The starting design is an antibody Fv set against the chemotaxis protein CheX from a Deltaproteobacteria bacterium. Every structure and binding effect here is a computer prediction, not a measurement.

Target: MKDAISEVLETMFFMFVDFDGDCPGDHYSDCESFISLKNNKGRVDIAFKVREEFARMISANLLGLDELDVTQEDMEDTMKEFANMVGGNYKARFDVNNQWELGIPQFRNLTGTSGDPADAGLLFFCFGRSMGKVEWWNRAC

Starting design: VH: EVQLQESGPGLVKPSQSLSLTCTVTGYPITKRYSWNWLRQLPGNKLEWMGYIDHDGSTSYNPSLKRRISITRDTSKNQFFLQLNSVTTEDTATYYCARKGYGRSGGFDYWGQGTSVTVSS VL: DIQMTQTTSSLSASLGDRVTISCRASQDGIVIVNWYQQKPDGTVKLLIYYTFLRFSGVPSRFSGSGSGTDYSLTISNLDQDDIATYFCQQSLQPPMTFGGGTKLEIK

Computed backbone of the complex, before any changes:
């Protein structure tokens, strides 16, 4: 997961992020993009939860805009695209036989701070004070 | 739905200029994306020619740089190709297409193409 | 300039088959490969971008893969509507460049 996030952010968004303990302690999220990897035996659900300032920054970098010109629609589209790219990159690293399908990303706004899940993969990432996290679950059919 | 449509003359004499129009509906050319000209030469040779960006900035293939000009009319939501000093090697099907920013964008919407022959 | 090479210019297959169309880059590590379908009437559509990702509305039987210099488009469960020429394209470095195309025919 870490390598997939780093590769996508570096190559497509021109960002070098820090992870976990190198990130600020207090974390909250303003929005989420969600994607699944599926086959006939299981599912991997992946949620990217970020601050609006992170969503705005990646949008500006992807679209070649000043951050002030970034719209809500731009941020929603970019968050979905980020989920596509990381999900696809992550899949490519383990699915050597191409047995998994990448689903369609979903976006939602979040209200307040969400708690960390007890039994999911969890990784914090940050660019300066801009923060996000990724949560992922391996689920059996 | 975003649609692009090429228009212009199908026959041009050598040494003259080729002028084409791309008419865009369903999306403002000033809002986002780059607005591109491409051509397909004989033998399935697709070539990117250049673009005009949503902000009016242009970029051209170095192979065409001294001969190509891309402009726009934002009030008509149109952008234009001008290729100067054409030869028979410029005979191709010409396409206009939209491309997203950054390295990740593909040419996601294409015109149907217009055939142009350069002949005496 | 980065050259994109599709060594197979023509490919013939049967309905329901699985085919793989190959594309080779002249430079290593270009990971940003797009795939296009050109119908016999000249209509062009984006199928795959960023090597792996299907464009909106593209059926799941189309998939992209690759790394380094070697990239491929796989079409599963071939349909009559898949009769077309397929092009790879790199977006890592301007000028953007295309492969020579692979024409797919159904027996």

Heavy-chain residues carry H:, light-chain residues L:, and target residues no prefix. Numbering is sequential along each chain.

The light chain sits on target helices. L:I32 and L:Y50 pack against M12, L:Y50 and L:L53 against M85, and L:F52 against A92. L:Y49 hydrogen-bonds to E81, and L:R54 forms a salt bridge with E101. On the heavy chain, H:R103 and H:S104 also meet M12, H:Y101 lies against L62 and L63, and H:R32 and H:H54 rest on L65. H:K31 pairs with E73, and H:R32 with D74.

Each step is compared with the parent, the best design so far.

## Step 1: L:I30R

Q: What does L:I30R do in CDR-L1?

A: The modelled interface deteriorates sharply. The isoleucine has no lasting contact with the target, and with arginine the complex cannot be placed reliably. No lost side-chain contact explains this, and the parent stays.

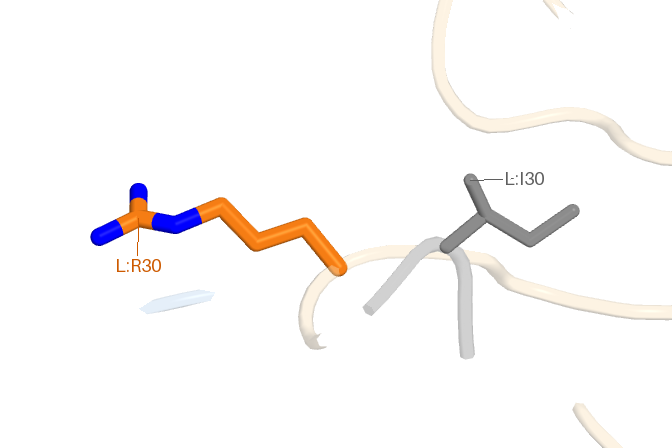
L:I30R has no target residue near enough to draw; close-ups show the old side chain in gray, the new in orange and target residues in blue. Dashes in these pictures mark polar contacts in a single prediction; the description keeps to bonds found in a majority of the models.

## Step 2: L:I32V

Q: How does L:I32V, in the same loop, fare?

A: The modelled interface improves, and the substitution is carried forward. Valine packs against M12 as isoleucine does, while H:R32 loses its hydrogen bond to the D69 backbone. The contacts show no clear gain, but a branched hydrophobic side chain one carbon smaller may fit the methionine more comfortably.

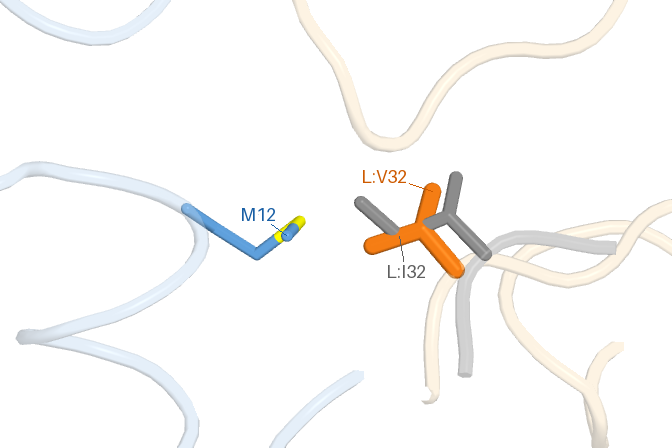
L:I32V with target M12.

## Step 3: L:Y50F

Q: What happens when L:Y50F removes a hydroxyl from CDR-L2?

A: The modelled interface deteriorates severely. Tyrosine packs against M12 and M85, whereas the phenylalanine variant has no dependable pose and is dropped. A ring alone should suit two methionines, so the hydroxyl probably contributes something beyond that packing.

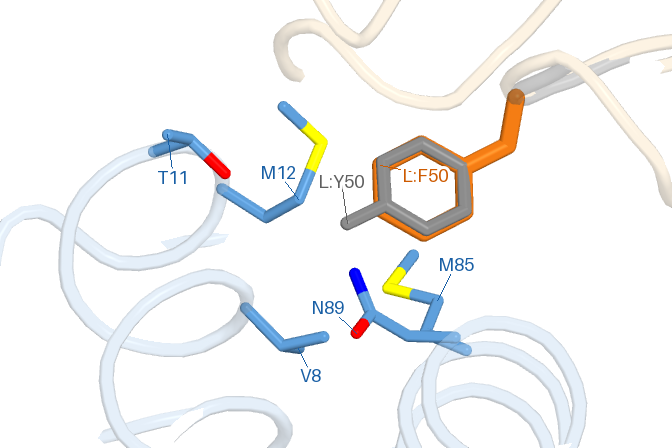
L:Y50F with target V8, T11, M12, M85 and N89.

## Step 4: L:Y49H

Q: And L:Y49H, next door in the framework?

A: This causes a large deterioration in the modelled interface, so tyrosine stays. It both packs against E81 and hydrogen-bonds to it; with histidine, the binder's placement is uncertain. Histidine can donate a hydrogen bond too, but may be too short to reach the carboxylate.

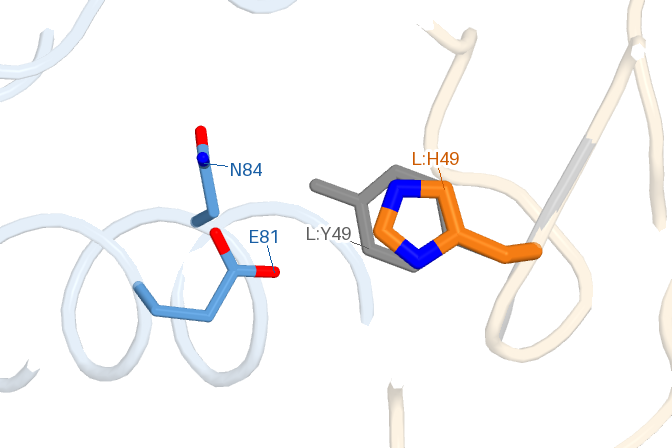
L:Y49H, laid onto the earlier design's pose, with target E81 and N84.

## Step 5: L:Y50L

Q: What comes of the aliphatic substitution L:Y50L?

A: The modelled interface deteriorates greatly, and the parent is kept. Tyrosine's packing on M12 and M85 gives way to an arrangement too uncertain to interpret. Leucine is hydrophobic, but lacks both the flat ring and the polar tip, suggesting that hydrophobicity is not enough.

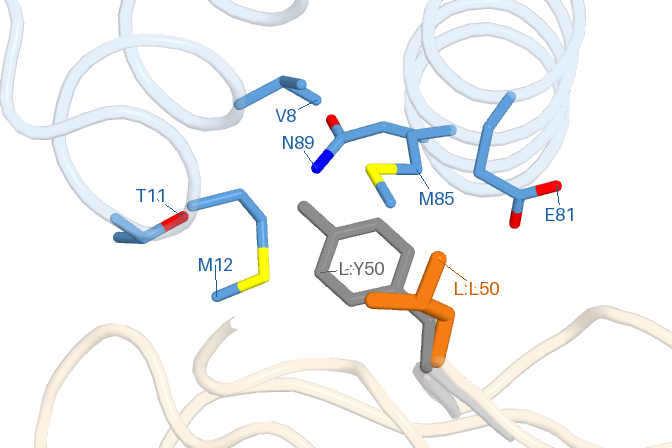
L:Y50L, laid onto the earlier design's pose, with target residues including M12, M85 and N89.

## Step 6: H:Y101L and L:Y50M

Q: What if H:Y101L in CDR-H3 accompanies L:Y50M?

A: Together they make the modelled interface deteriorate steeply, and neither is retained. In the parent, H:Y101 covers L62 and L63, and L:Y50 covers M12 and M85. The variant has no trustworthy pose. Removing rings from two hydrophobic patches may be the cause, but the blame cannot be divided.

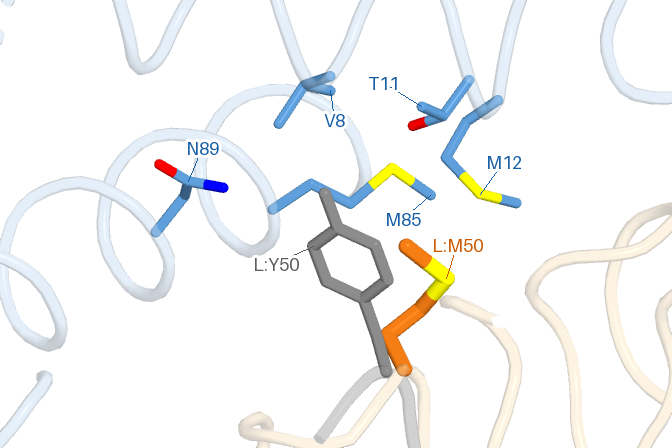
L:Y50M with target V8, T11, M12, M85 and N89.

## Step 7: H:G102R

Q: How does H:G102R, adding a long side chain to CDR-H3, turn out?

A: The modelled interface improves, giving a new parent. Glycine offers a backbone hydrogen bond to L62. Arginine packs along L62, L63 and G64 and hydrogen-bonds to the N61 backbone, while H:R32 regains its bond to D69. Arginine plausibly suits this helix end because its stem can cover leucines while its tip donates to a carbonyl.

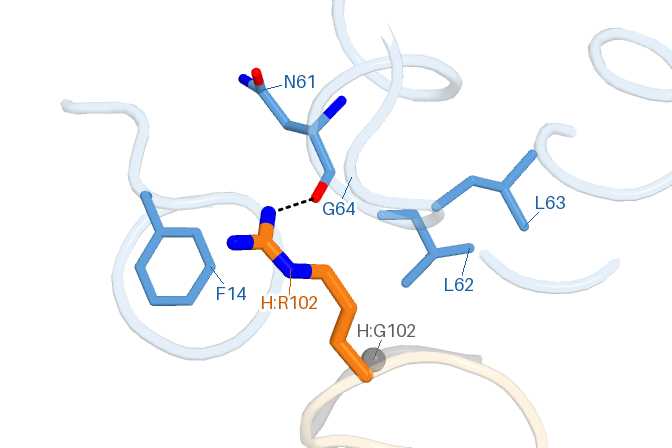
H:G102R with target F14, N61, L62, L63 and G64.

## Step 8: H:R32W and L:V31R

Q: What follows from H:R32W in CDR-H1 with L:V31R in CDR-L1?

A: A major deterioration of the modelled interface follows, and both are discarded. H:R32 packs on L65, bonds to the D69 backbone and pairs with D74, while L:V31 only grazes E7. No credible pose emerges for the variant. Tryptophan cannot form that salt bridge, a likely cost, though L:V31R may also contribute.

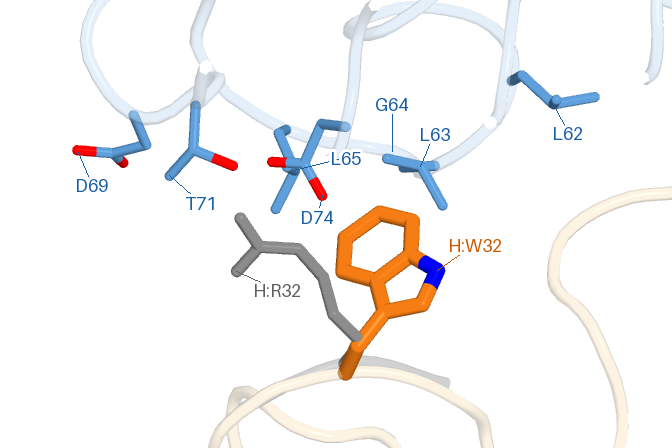
H:R32W, laid onto the earlier design's pose, with target residues including L65, D69 and D74.

## Step 9: L:Y50H

Q: What about a polar ring, with L:Y50H?

A: The modelled interface deteriorates markedly, so the parent stands. Where tyrosine lies against M12 and M85, histidine leaves the docking unresolved. Its smaller ring presumably reproduces neither tyrosine's hydrophobic face nor the reach of its hydroxyl.

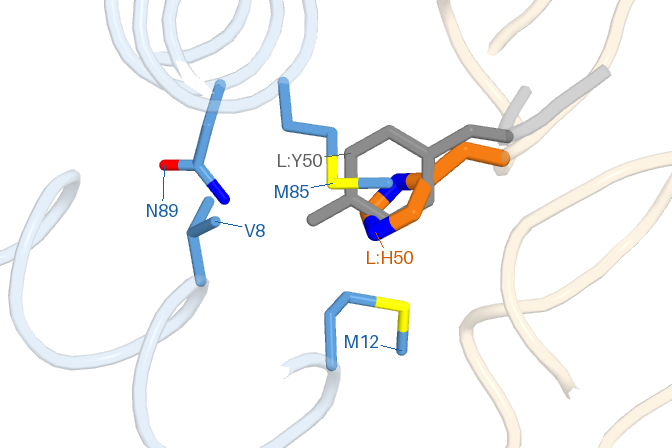
L:Y50H with target V8, M12, M85 and N89.

## Step 10: H:R102K and L:F52R

Q: How do H:R102K and the CDR-L2 substitution L:F52R fare together?

A: The modelled interface deteriorates badly, and the pair is set aside. H:R102 bonds to the N61 backbone and packs on L62 through G64; L:F52 lies on G88 and A92. The variant cannot be positioned with confidence. Lysine lacks arginine's broad hydrogen-bonding head, and a charge may suit the small, nonpolar glycine and alanine poorly. Either could be responsible.

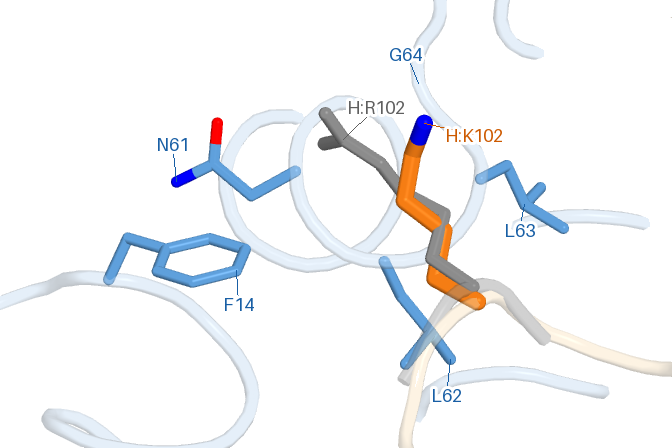
H:R102K, laid onto the earlier design's pose, with target F14 and N61 through G64.

## Step 11: L:Y50I

Q: What does a branched side chain do in L:Y50I?

A: The modelled interface deteriorates by a wide margin, and tyrosine remains. Isoleucine still packs on M12 and M85, and L:F52 gains contact with N89. However, H:R103 loses its M12 packing and its bond to the T11 backbone, and H:R32 loses its bond to D69. Touching the methionines seems insufficient: tyrosine's shape and hydroxyl may help seat the whole Fv.

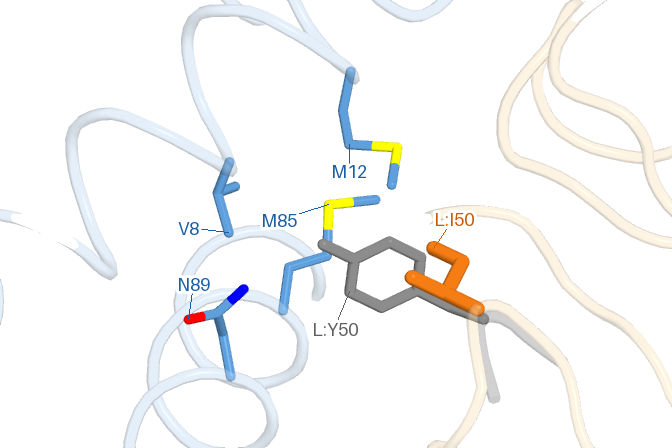
L:Y50I with target V8, M12, M85 and N89.

## Step 12: L:V31H

Q: What is the effect of L:V31H?

A: The modelled interface holds about level, and the parent is unchanged. Valine just brushes E7, whereas histidine packs against it and forms a hydrogen bond. That bond may merely replace one to water, so a new contact need not raise predicted affinity.

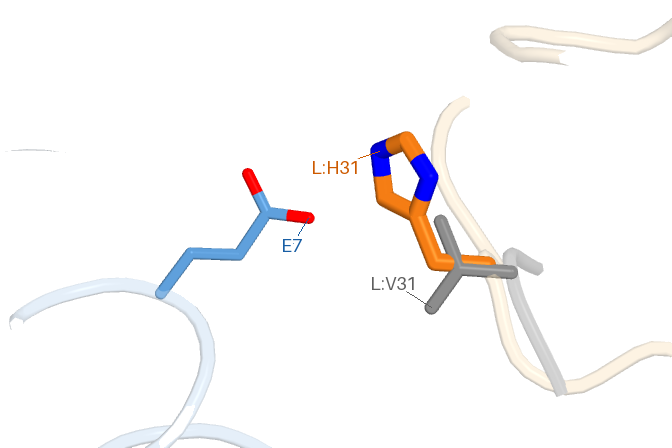
L:V31H with target E7.

## Step 13: H:Y33E

Q: What happens when H:Y33E puts an acid in CDR-H1?

A: The modelled interface deteriorates, and the substitution is not kept. Tyrosine only skims L63, and glutamate makes no consistent contact. L:Y50 picks up V8 and L:F52 picks up N89, but H:R32 loses L65 and D69, and H:R102 loses its N61 bond. The ring may support the neighbouring loops, or the acid may distract their arginines.

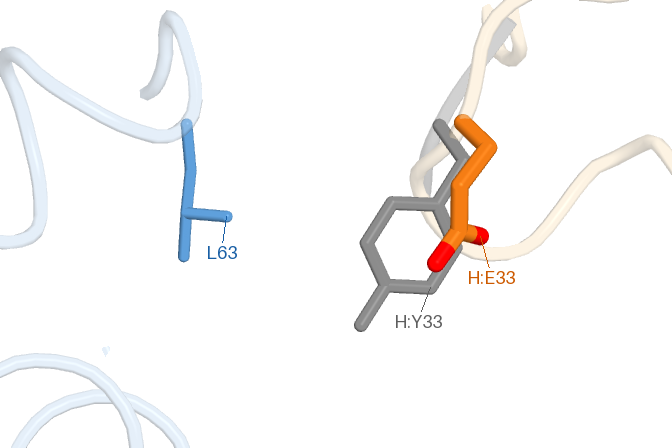
H:Y33E with target L63.

## Step 14: L:I30R

Q: What does L:I30R do in the present parent?

A: Here the modelled interface improves, and the arginine is adopted. Isoleucine has no persistent contact, while arginine forms a salt bridge with E10 and packs on T11. H:H54 and H:R102 gain bonds to the G64 backbone, and H:Y101 to E81. H:R102 gives up N61 and L62, and H:R103 its T11 bond.

A positive charge suits this acidic helix, yet the same substitution fares very poorly in step 1. The parent now carries L:I32V and H:G102R, which may settle the binder so that the arginine can reach its partner.

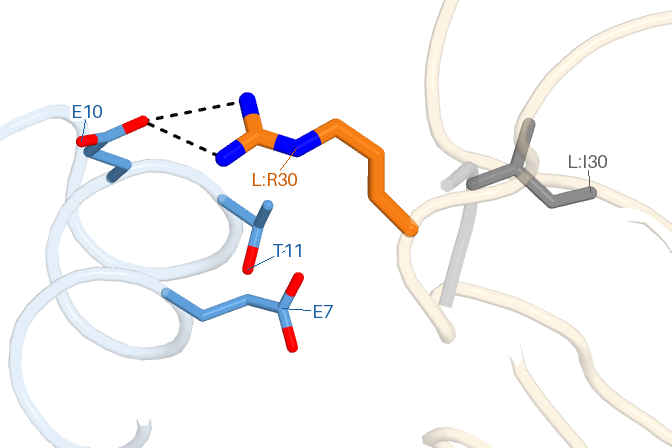
L:I30R, with the old binder laid onto the new pose, beside target E7, E10 and T11.

## Step 15: H:D55K and H:S104K

Q: What results from H:D55K in CDR-H2 with H:S104K in CDR-H3?

A: The modelled interface improves, and both are kept. H:D55 has no stable contact, and H:K55 only lightly meets G64. H:S104 bonds to the T11 backbone and packs on M12, while H:K104 lies against L62 and L63. Around them, H:R103 recovers its T11 bond, H:R102 trades its G64 bond for packing on F14, and H:Y101 gains G64 but loses L62 and its E81 bond.

Lysine's long stem may cover the leucines well, and added positive charge may suit this acidic target. Neither substitution is tested alone, so neither earns the credit.

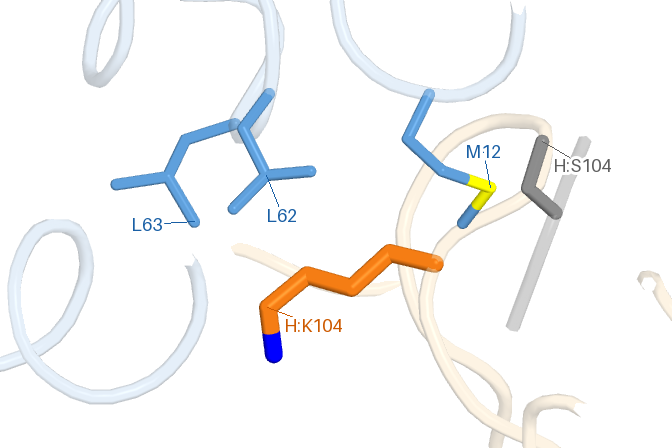
H:S104K, with the old binder laid onto the new pose, beside target M12, L62 and L63.

## What the target wants

The best design combines H:D55K, H:G102R, H:S104K, L:I30R and L:I32V. Its modelled interface is greatly improved over the start and is predicted with confidence.

Final design: VH: EVQLQESGPGLVKPSQSLSLTCTVTGYPITKRYSWNWLRQLPGNKLEWMGYIDHKGSTSYNPSLKRRISITRDTSKNQFFLQLNSVTTEDTATYYCARKGYRRKGGFDYWGQGTSVTVSS VL: DIQMTQTTSSLSASLGDRVTISCRASQDGRVVVNWYQQKPDGTVKLLIYYTFLRFSGVPSRFSGSGSGTDYSLTISNLDQDDIATYFCQQSLQPPMTFGGGTKLEIK

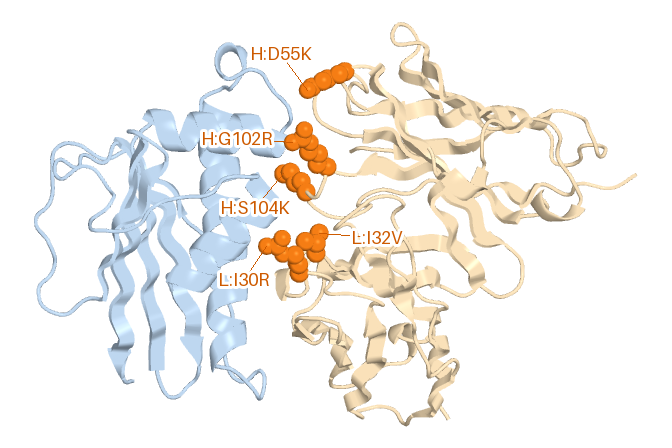
The final complex, with the target in pale blue, the binder in pale orange and side chains that differ from the start as orange spheres.

The predictions favor close packing on M12 and M85, with a small branched residue at L:32 and leucine at L:53. Above all they favor tyrosine at L:50, which in the final model also hydrogen-bonds to N89, a possible reason why no tested replacement matches it. L:Y49 supplies the bond to E81, and L:F52 covers G88, N89 and A92.

In CDR-H3, they favor large side chains with nonpolar surface: H:Y101 and H:K104 over the L62 to G64 stretch, H:R102 on F14, and H:R103 on M12 and F14. Around these, arginines meet the target's acids: L:R30 with E7 and E10, H:R32 with D74, and L:R54 with E101.

The predictions argue against replacing L:Y49 or L:Y50 and against an acid at H:33. They also caution against changing H:R32, H:Y101, H:R102 or L:F52, though that evidence comes only from paired substitutions. Arginine at L:30 is favored only in a parent already carrying L:V32 and H:R102.